Side chain choices for a minibinder against a nucleotidyl transferase domain

The surface this binder covers is built around a helix that displays aromatic and aliphatic side chains among positively charged arginines and lysines. Neighbouring strands and loops add acidic and polar groups, so oily and charged patches lie close together. The target is a polymerase nucleotidyl transferase domain-containing protein from Ignavibacteriota, and the binder is a 94-residue miniprotein that meets it with its first two helices.

Target sequence: MYSKENVETIIRSFLEAIQNEIHVDGVYLFGSYAKGTPSKYSDIDLAIVSRDFEGIRFFDRKRLIKYIVKVNTDIQLHPFKTDYFTTDDPFVEEIIRTGIRFN

Starting binder sequence: NLEEDKILLKNFLREFKNASNSRRIIVLTDMAEFAQPSQDKSFENKAKKIKKSKATKKRLKKIIKKLIKKLEKKDSDLAKILIEIFKIMLKILQ

Folding the sequences together gives this model.
């Protein structure tokens, strides 16, 4: 289980690692760490919004998985193509409502 | 490589475990792409149609069983790992 400071450091390390791979339009921490209720088994749920994503989550995750391996494997990546990141999607609405924006 | 693929598949399994049945359809659609990489945009349209369909435990089991059957025809370490992940997902759906 990570402290709030450690989670922030992990997120910033990940953003630095991917900065030359994609243009980041938005970053949200959500899930248990954003709610302040993490357990020792909790993932770091991180939404990355980018115009450079294809919009097929498998490909968008696979593109960035090597950076997850380098930084921290507890990162649970949730990629979103910017055009699809709208509150019409209930999952996106929840992320915006309950999450913490980092950019 | 195989280590990166294992971590990716763990991420999908964790999402599946925590998801509603409707989101589980989305996770399975994404994992089907991992097993059978799409070569055109028709797959994207098909995925949108699957997302609109009614998600039931019975439908989820049918999808997973079809994916296992197709993967059993392949002779690769990745196919074996995918089969094991899908078998775990079937247990979750019991």
């Amino acid at each position: 289980m990570y402290s709030k400071e450690n989670v922030e450091t992990i997120i910033r390390s990940f953003l630095e690692a991917i900065q030359n791979e994609i243009h980041v339009d938005g970053v949200y921490l959500f899930g248990s760490y954003a709610k302040g209720t993490p357990s020792k088994y909790s993932d770091i749920d991180l939404a990355i919004v980018s115009r450079d994503f294809e919009g097929i989550r498998f490909f968008d995750r696979k593109r960035l998985i090597k950076y997850i391996v380098k930084v921290n494997t507890d990162i649970q990546l949730h990629p979103f193509k910017t055009d699809y990141f709208t509150t019409d999607d209930p999952f996106v609405e929840e992320i915006i409502r309950t999450g913490i924006r980092f950019n | 490589n195989l280590e990166e693929d294992k971590i990716l598949l763990k991420n999908f399994l964790r999402e599946f475990k925590n998801a509603s049945n409707s989101r589980r359809i989305i996770v399975l659609t994404d994992m089907a792409e991992f097993a059978q990489p799409s070569q055109d945009k028709s797959f994207e349209n098909k995925a949108k149609k699957i997302k609109k369909s009614k998600a039931t435990k019975k439908r989820l089991k049918k999808i997973i069983k079809k994916l296992i059957k197709k993967l059993e025809k392949k002779d690769s370490d990745l196919a074996k790992i995918l089969i094991e992940i899908f078998k775990i997902m079937l247990k979750i759906l019991q």

All structures and outcomes here come from computation, with nothing measured at the bench. Each mutant is made from the best design so far, called the baseline, and is compared with it.

The first mutant, R23Y in the binder's second helix, scores far below the starting design. The arginine lies against the target's F91, a loop residue. With tyrosine in its place, the binder cannot be positioned reliably on the target, so there are no new contacts to explain the drop.

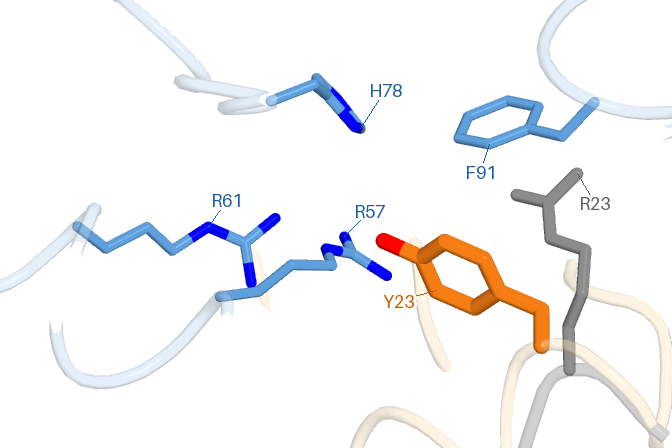
R23Y overlaid on the earlier pose, with the old side chain in gray, the new one in orange and target residues R57, R61, H78 and F91 in blue. Dashes in these pictures mark polar contacts in a single prediction; a bond that most other predictions lack is treated as absent in the text.

Pairing F12Y in the first helix with P37Y in the second gives a mutant that is predicted to bind better. At position 12, the ring keeps its contact with the target's R61 and loses the one with F58. The proline has no consistent partner, whereas the new Y37 reaches the target's F58 and K62. Replacing a proline may also steady the helix, but neither substitution can be credited alone. Both enter the baseline.

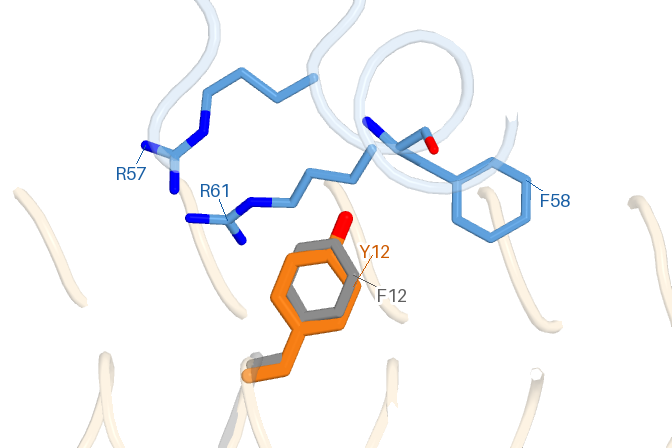
F12Y beside the target's R57, F58 and R61.

F34S, in the second helix, scores far below this new baseline. Serine still touches the target's F58, as phenylalanine does, while the binder's I26 loses contact with the target's R57. A small polar side chain probably makes a poor substitute for the broad contact between two aromatic rings.

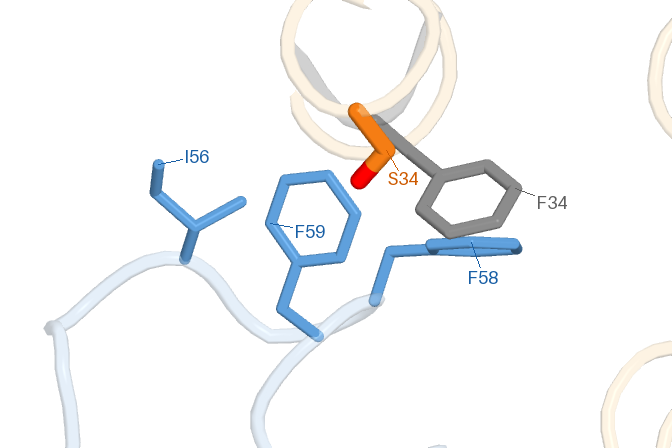
F34S with target residues I56, F58 and F59, the old binder overlaid on the new pose.

At the same position, F34I is predicted to bind worse than the baseline. Isoleucine also meets the target's F58, and its hydrophobic bulk may explain why it costs less than serine. It lacks the flat face of a ring, however, and F34 stays.

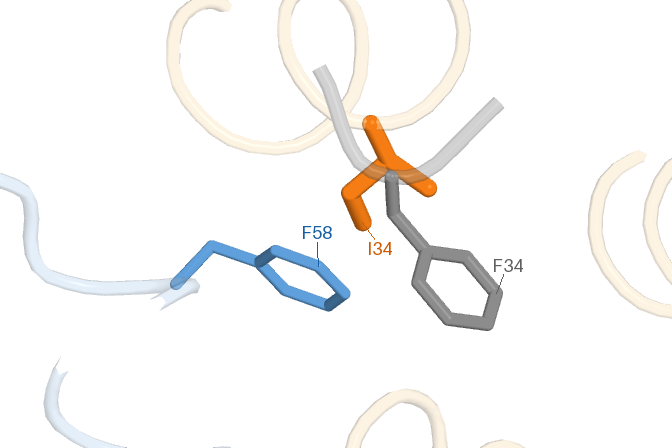
F34I next to the target's F58.

The first-helix double mutant I7V and Y12P scores far below the baseline. At position 7, valine keeps the target's I65 but trades V69 for T73, and proline at 12 gives up the tyrosine's contact with R61. The binder shifts, breaking the salt bridges from its D5 and E15 to the target's K62 and R61. Proline within a helix is the natural suspect because it cannot donate a backbone hydrogen bond, though its effect is not separated from the valine's.

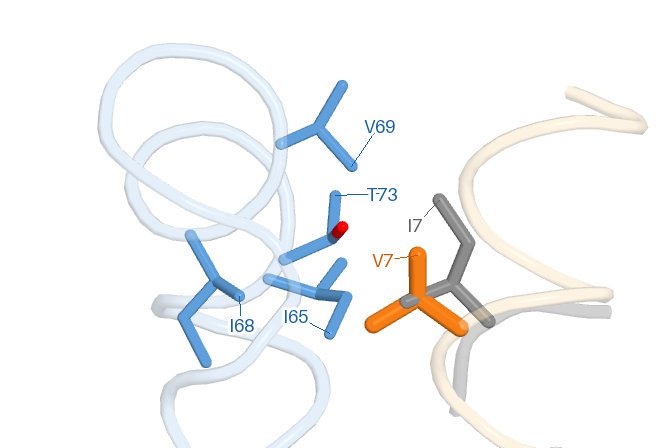
I7V among the target's I65, I68, V69 and T73.

With F34V, the design scores below the baseline. Valine remains against the target's F58, so the partner is unchanged. Like isoleucine, it branches close to the backbone and is smaller than phenylalanine, and it probably covers that ring less well.

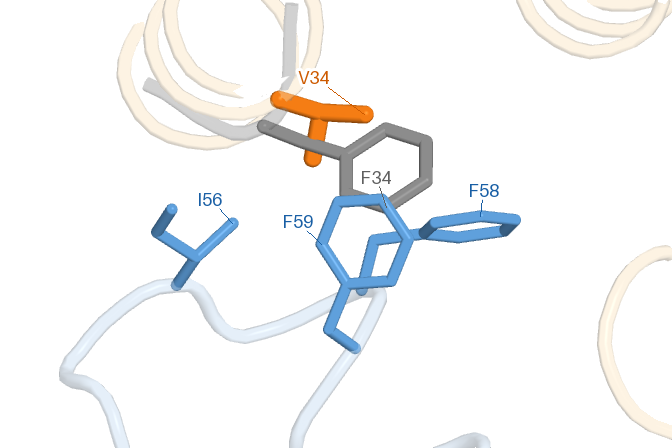
F34V near the target's I56, F58 and F59, with the old binder placed on the new pose.

D30Y, in the second helix, is predicted to bind worse. The aspartate forms a salt bridge with the target's R57, and tyrosine can rest against that arginine but cannot match its charge. The binder also moves, and its E15 loses its own salt bridge to R57. New hydrogen bonds appear elsewhere, apparently without making up for the lost charge pairing.

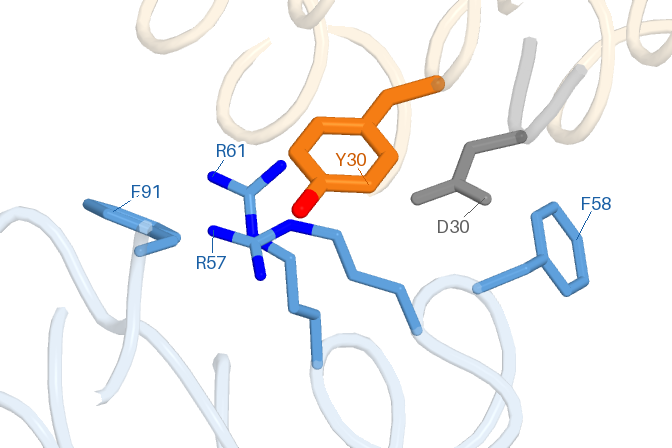
D30Y with the target's R57, F58, R61 and F91.

E15Y, in the first helix, scores about level with the baseline. The glutamate's salt bridges to the target's R57 and R61 give way to a hydrogen bond with D45 and contacts with Q76 and H78 on the target's strands. With further gains and losses nearby, this looks like an even exchange. The baseline keeps E15.

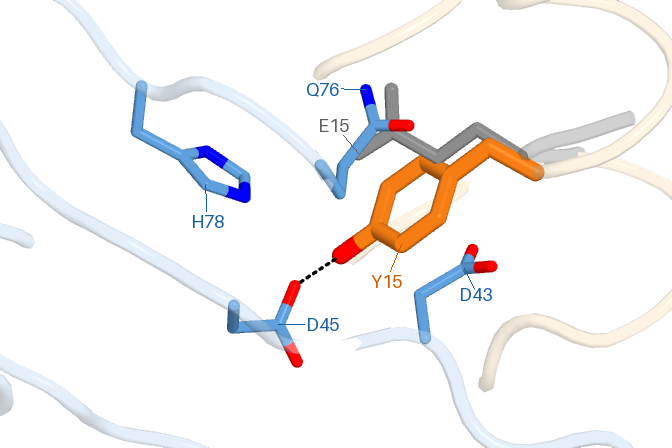
E15Y by the target's D43, D45, Q76 and H78, with the old binder overlaid on the new pose.

R23Y, now made in the design carrying Y12 and Y37, scores below the baseline. This time the tyrosine can be placed, and it forms a hydrogen bond with the target's R57 instead of lying against F91. The long, flexible arginine seems to suit this site better than a rigid ring.

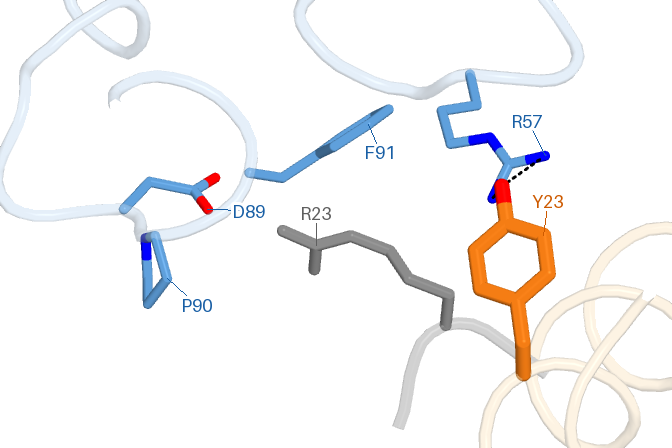
R23Y alongside target residues R57, D89, P90 and F91.

The F34L mutant is predicted to bind worse. Leucine touches both F58 and F59 of the target, where the baseline's phenylalanine touches only F58, so an added neighbour is no guarantee of a gain. Together with serine, isoleucine and valine, it suggests that the size and shape of the phenyl ring matter here.

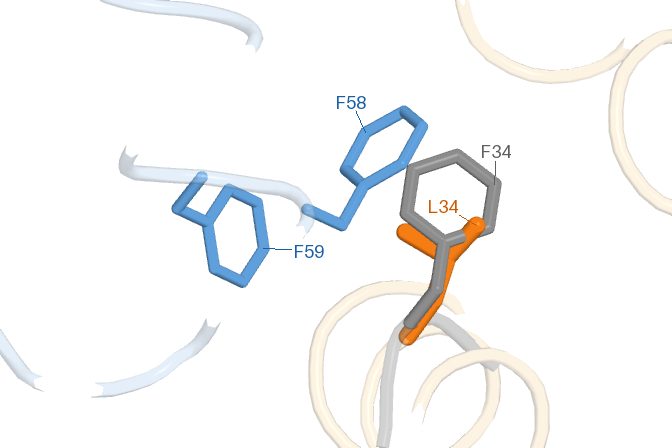
F34L against the target's F58 and F59, with the old binder superimposed on the new pose.

E4I, near the start of the first helix, scores above the baseline. Glutamate lies against the target's I65 and K66 without forming a salt bridge, while isoleucine settles against K62. A hydrophobic side chain may be a better match for the carbon stem of that lysine. The effects also spread: the binder's L9 reaches the target's F58 and its Y12 gains a hydrogen bond to R61, while its E15 and I26 let go of R57. The substitution is carried forward.

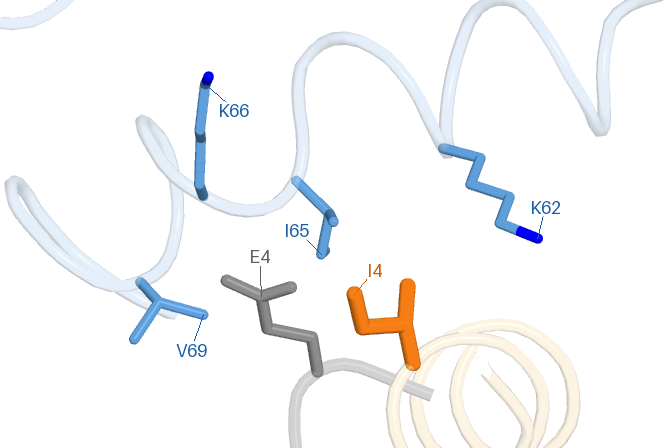
E4I with the target's K62, I65, K66 and V69.

Y37F leaves predicted binding essentially unchanged. In the current baseline, Y37 sits against the target's I56 and F59, and phenylalanine keeps both contacts. The ring seems to do the work, with little help from the hydroxyl. Y37 stays in the baseline.

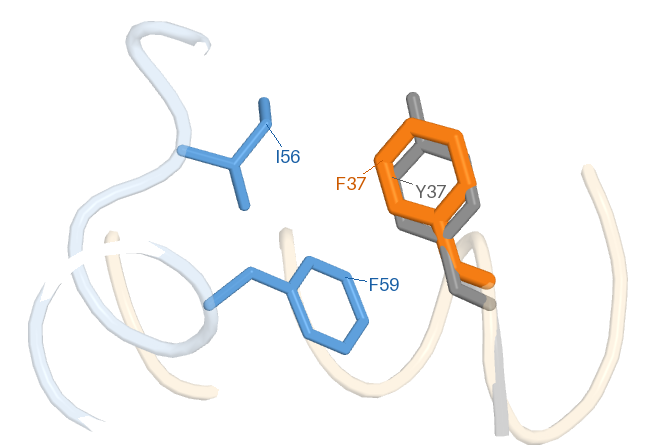
Y37F beside the target's I56 and F59.

Combining R14Y in the first helix with F34W in the second yields a mutant that is predicted to bind far worse. Tyrosine still touches the target's D43 but loses the arginine's salt bridge to it. Tryptophan contacts only the target's F58, whereas F34 in this baseline reaches F59 as well, and the binder's L9 loses F58. The missing charge, the larger ring or both could be responsible.

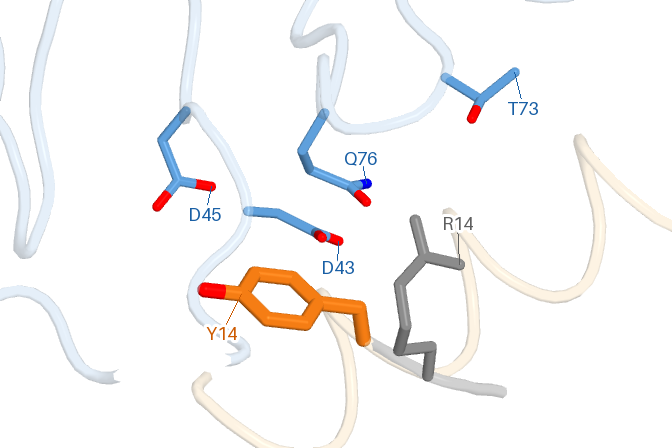
R14Y near target residues D43, D45, T73 and Q76.

L8T, in the first helix, scores far above the baseline. Leucine contacts F58, R61, K62 and I65 along the target's helix, and threonine keeps all but I65. One turn along the binder, N11 takes up the contact with I65 and moves its hydrogen bond from the target's Q76 to R61. Meanwhile the binder's Y12 gives up its hydrogen bond to R61, and its E15 comes against Q76. One reading is that the smaller residue lets its neighbours fit more comfortably, although the contacts do not clearly explain so large a gain. This mutant becomes the baseline.

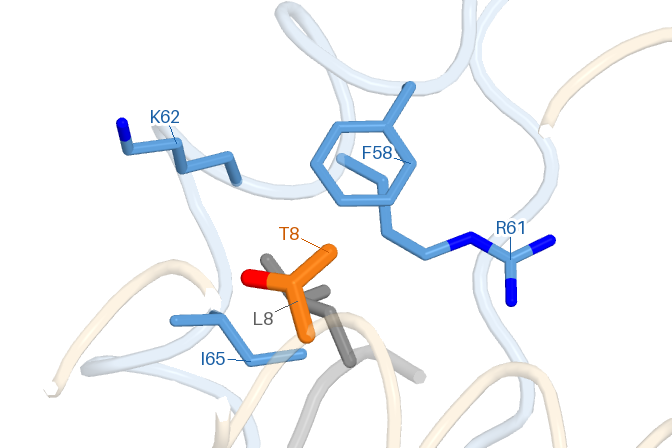
L8T facing the target's F58, R61, K62 and I65.

On this background, D30Y scores far below the baseline. The substitution again removes the charge that pairs with the target's R57, and now no dependable arrangement of the complex emerges. The tyrosine's contacts are therefore unknown, but the direction agrees with the earlier D30Y mutant.

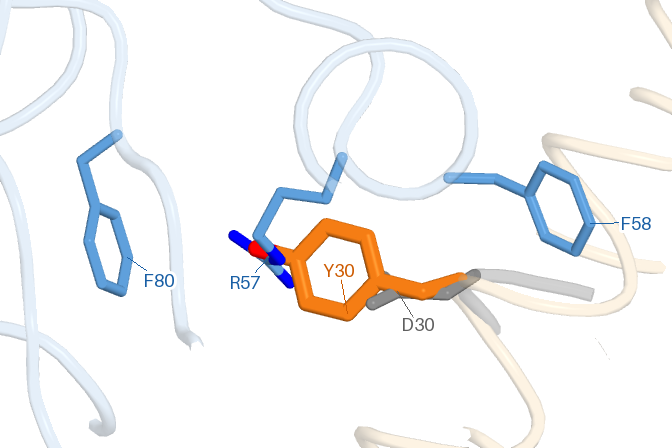
D30Y overlaid on the earlier pose, with the target's R57, F58 and F80.

Histidine at the same site, D30H, is predicted to bind worse than the baseline. It lies against the target's R57 and forms a hydrogen bond with it, replacing the salt bridge. A mostly neutral ring is probably a weaker partner for arginine than a negatively charged carboxylate, and D30 remains.

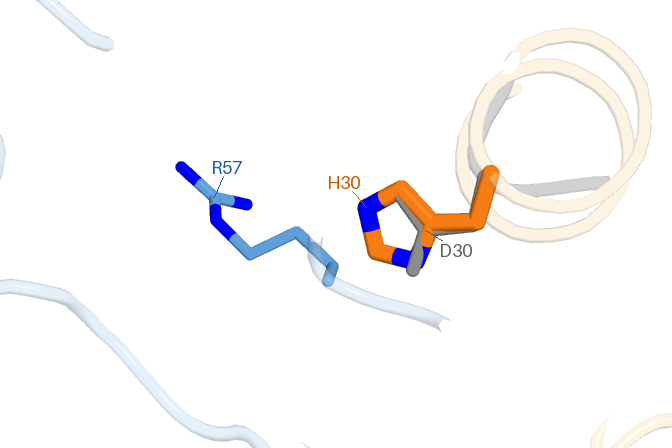
D30H next to the target's R57.

Y12Q scores below the baseline. Glutamine touches the same target residues as tyrosine, F58 and R61, but its neighbours rearrange. The binder's N11 and R14 gain hydrogen bonds to the target's Q76 and the backbone of I75, while I7 leaves the target's I65 and R14 loses a salt bridge to D74. The aromatic ring may help seat the first helix in a way that a flexible amide does not.

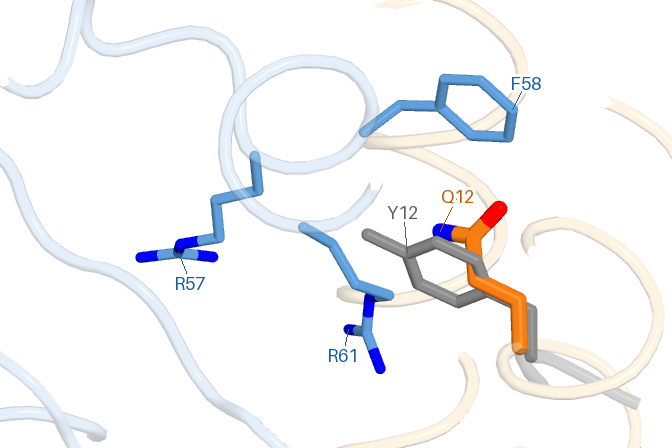
Y12Q with target residues R57, F58 and R61.

I26V, in the second helix, scores about the same as the baseline. Both side chains rest against the target's F91, so isoleucine's extra carbon appears to add little. The baseline retains I26.

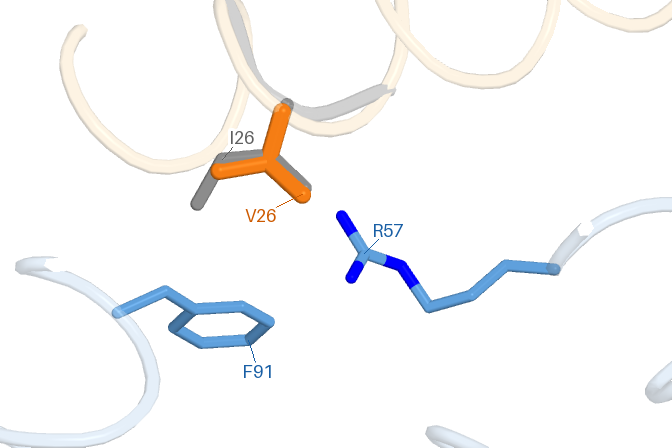
I26V near the target's R57 and F91.

The N11K mutant is predicted to bind far worse. Asparagine forms a hydrogen bond with the target's R61 and touches I65, whereas lysine turns to Q76 and the backbone of T73 and I75. The binder's R14 also loses its hold on the target's T73 and D74. A longer, positive side chain is plausibly unwelcome beside R61, and it may displace R14 as it finds other partners.

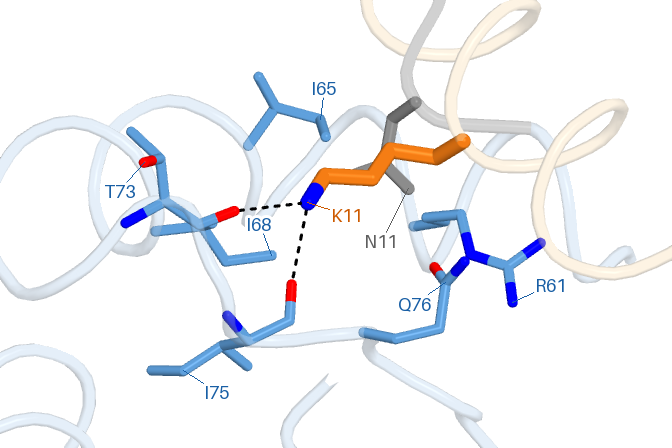
N11K among the target's R61, I65, I68, T73, I75 and Q76.

The best design overall is the baseline established by L8T, which carries E4I, L8T, F12Y and P37Y. It scores far above the starting design, and its interface is predicted with confidence.

Final binder sequence: NLEIDKITLKNYLREFKNASNSRRIIVLTDMAEFAQYSQDKSFENKAKKIKKSKATKKRLKKIIKKLIKKLEKKDSDLAKILIEIFKIMLKILQ

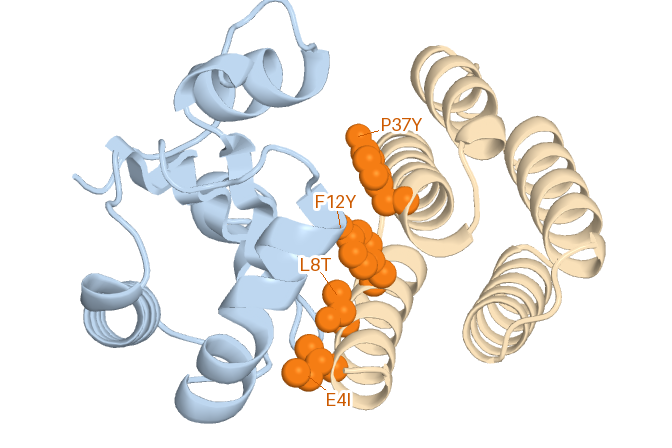
The whole final complex, with the target in pale blue, the binder in pale orange and the side chains that differ from the start as orange spheres.

Against this target, the predictions favor a first helix that fits closely along the target's F58, R61, K62 and I65. On the binder, that means hydrophobic isoleucine over glutamate at 4, compact threonine over leucine at 8, neutral asparagine at 11 and an aromatic ring at 12. On the second helix, they favor rings over the target's I56, F58 and F59: phenylalanine at 34, and either tyrosine or phenylalanine at 37.

Around these contacts, the predictions favor complementary charges. The binder's D30 pairs with the target's R57, and its R23 pairs with the target's D45 while lying against F30 and F91. Its D5 meets the target's K62 and its R14 meets D43 and D74, though neither is tested alone. There is some freedom at binder position 15, which tolerates tyrosine, and at 26, which tolerates valine. The changes to avoid are smaller, nonaromatic residues at 34, rings in place of the charges at 23 and 30, lysine at 11, glutamine at 12 and, probably, proline within the first helix.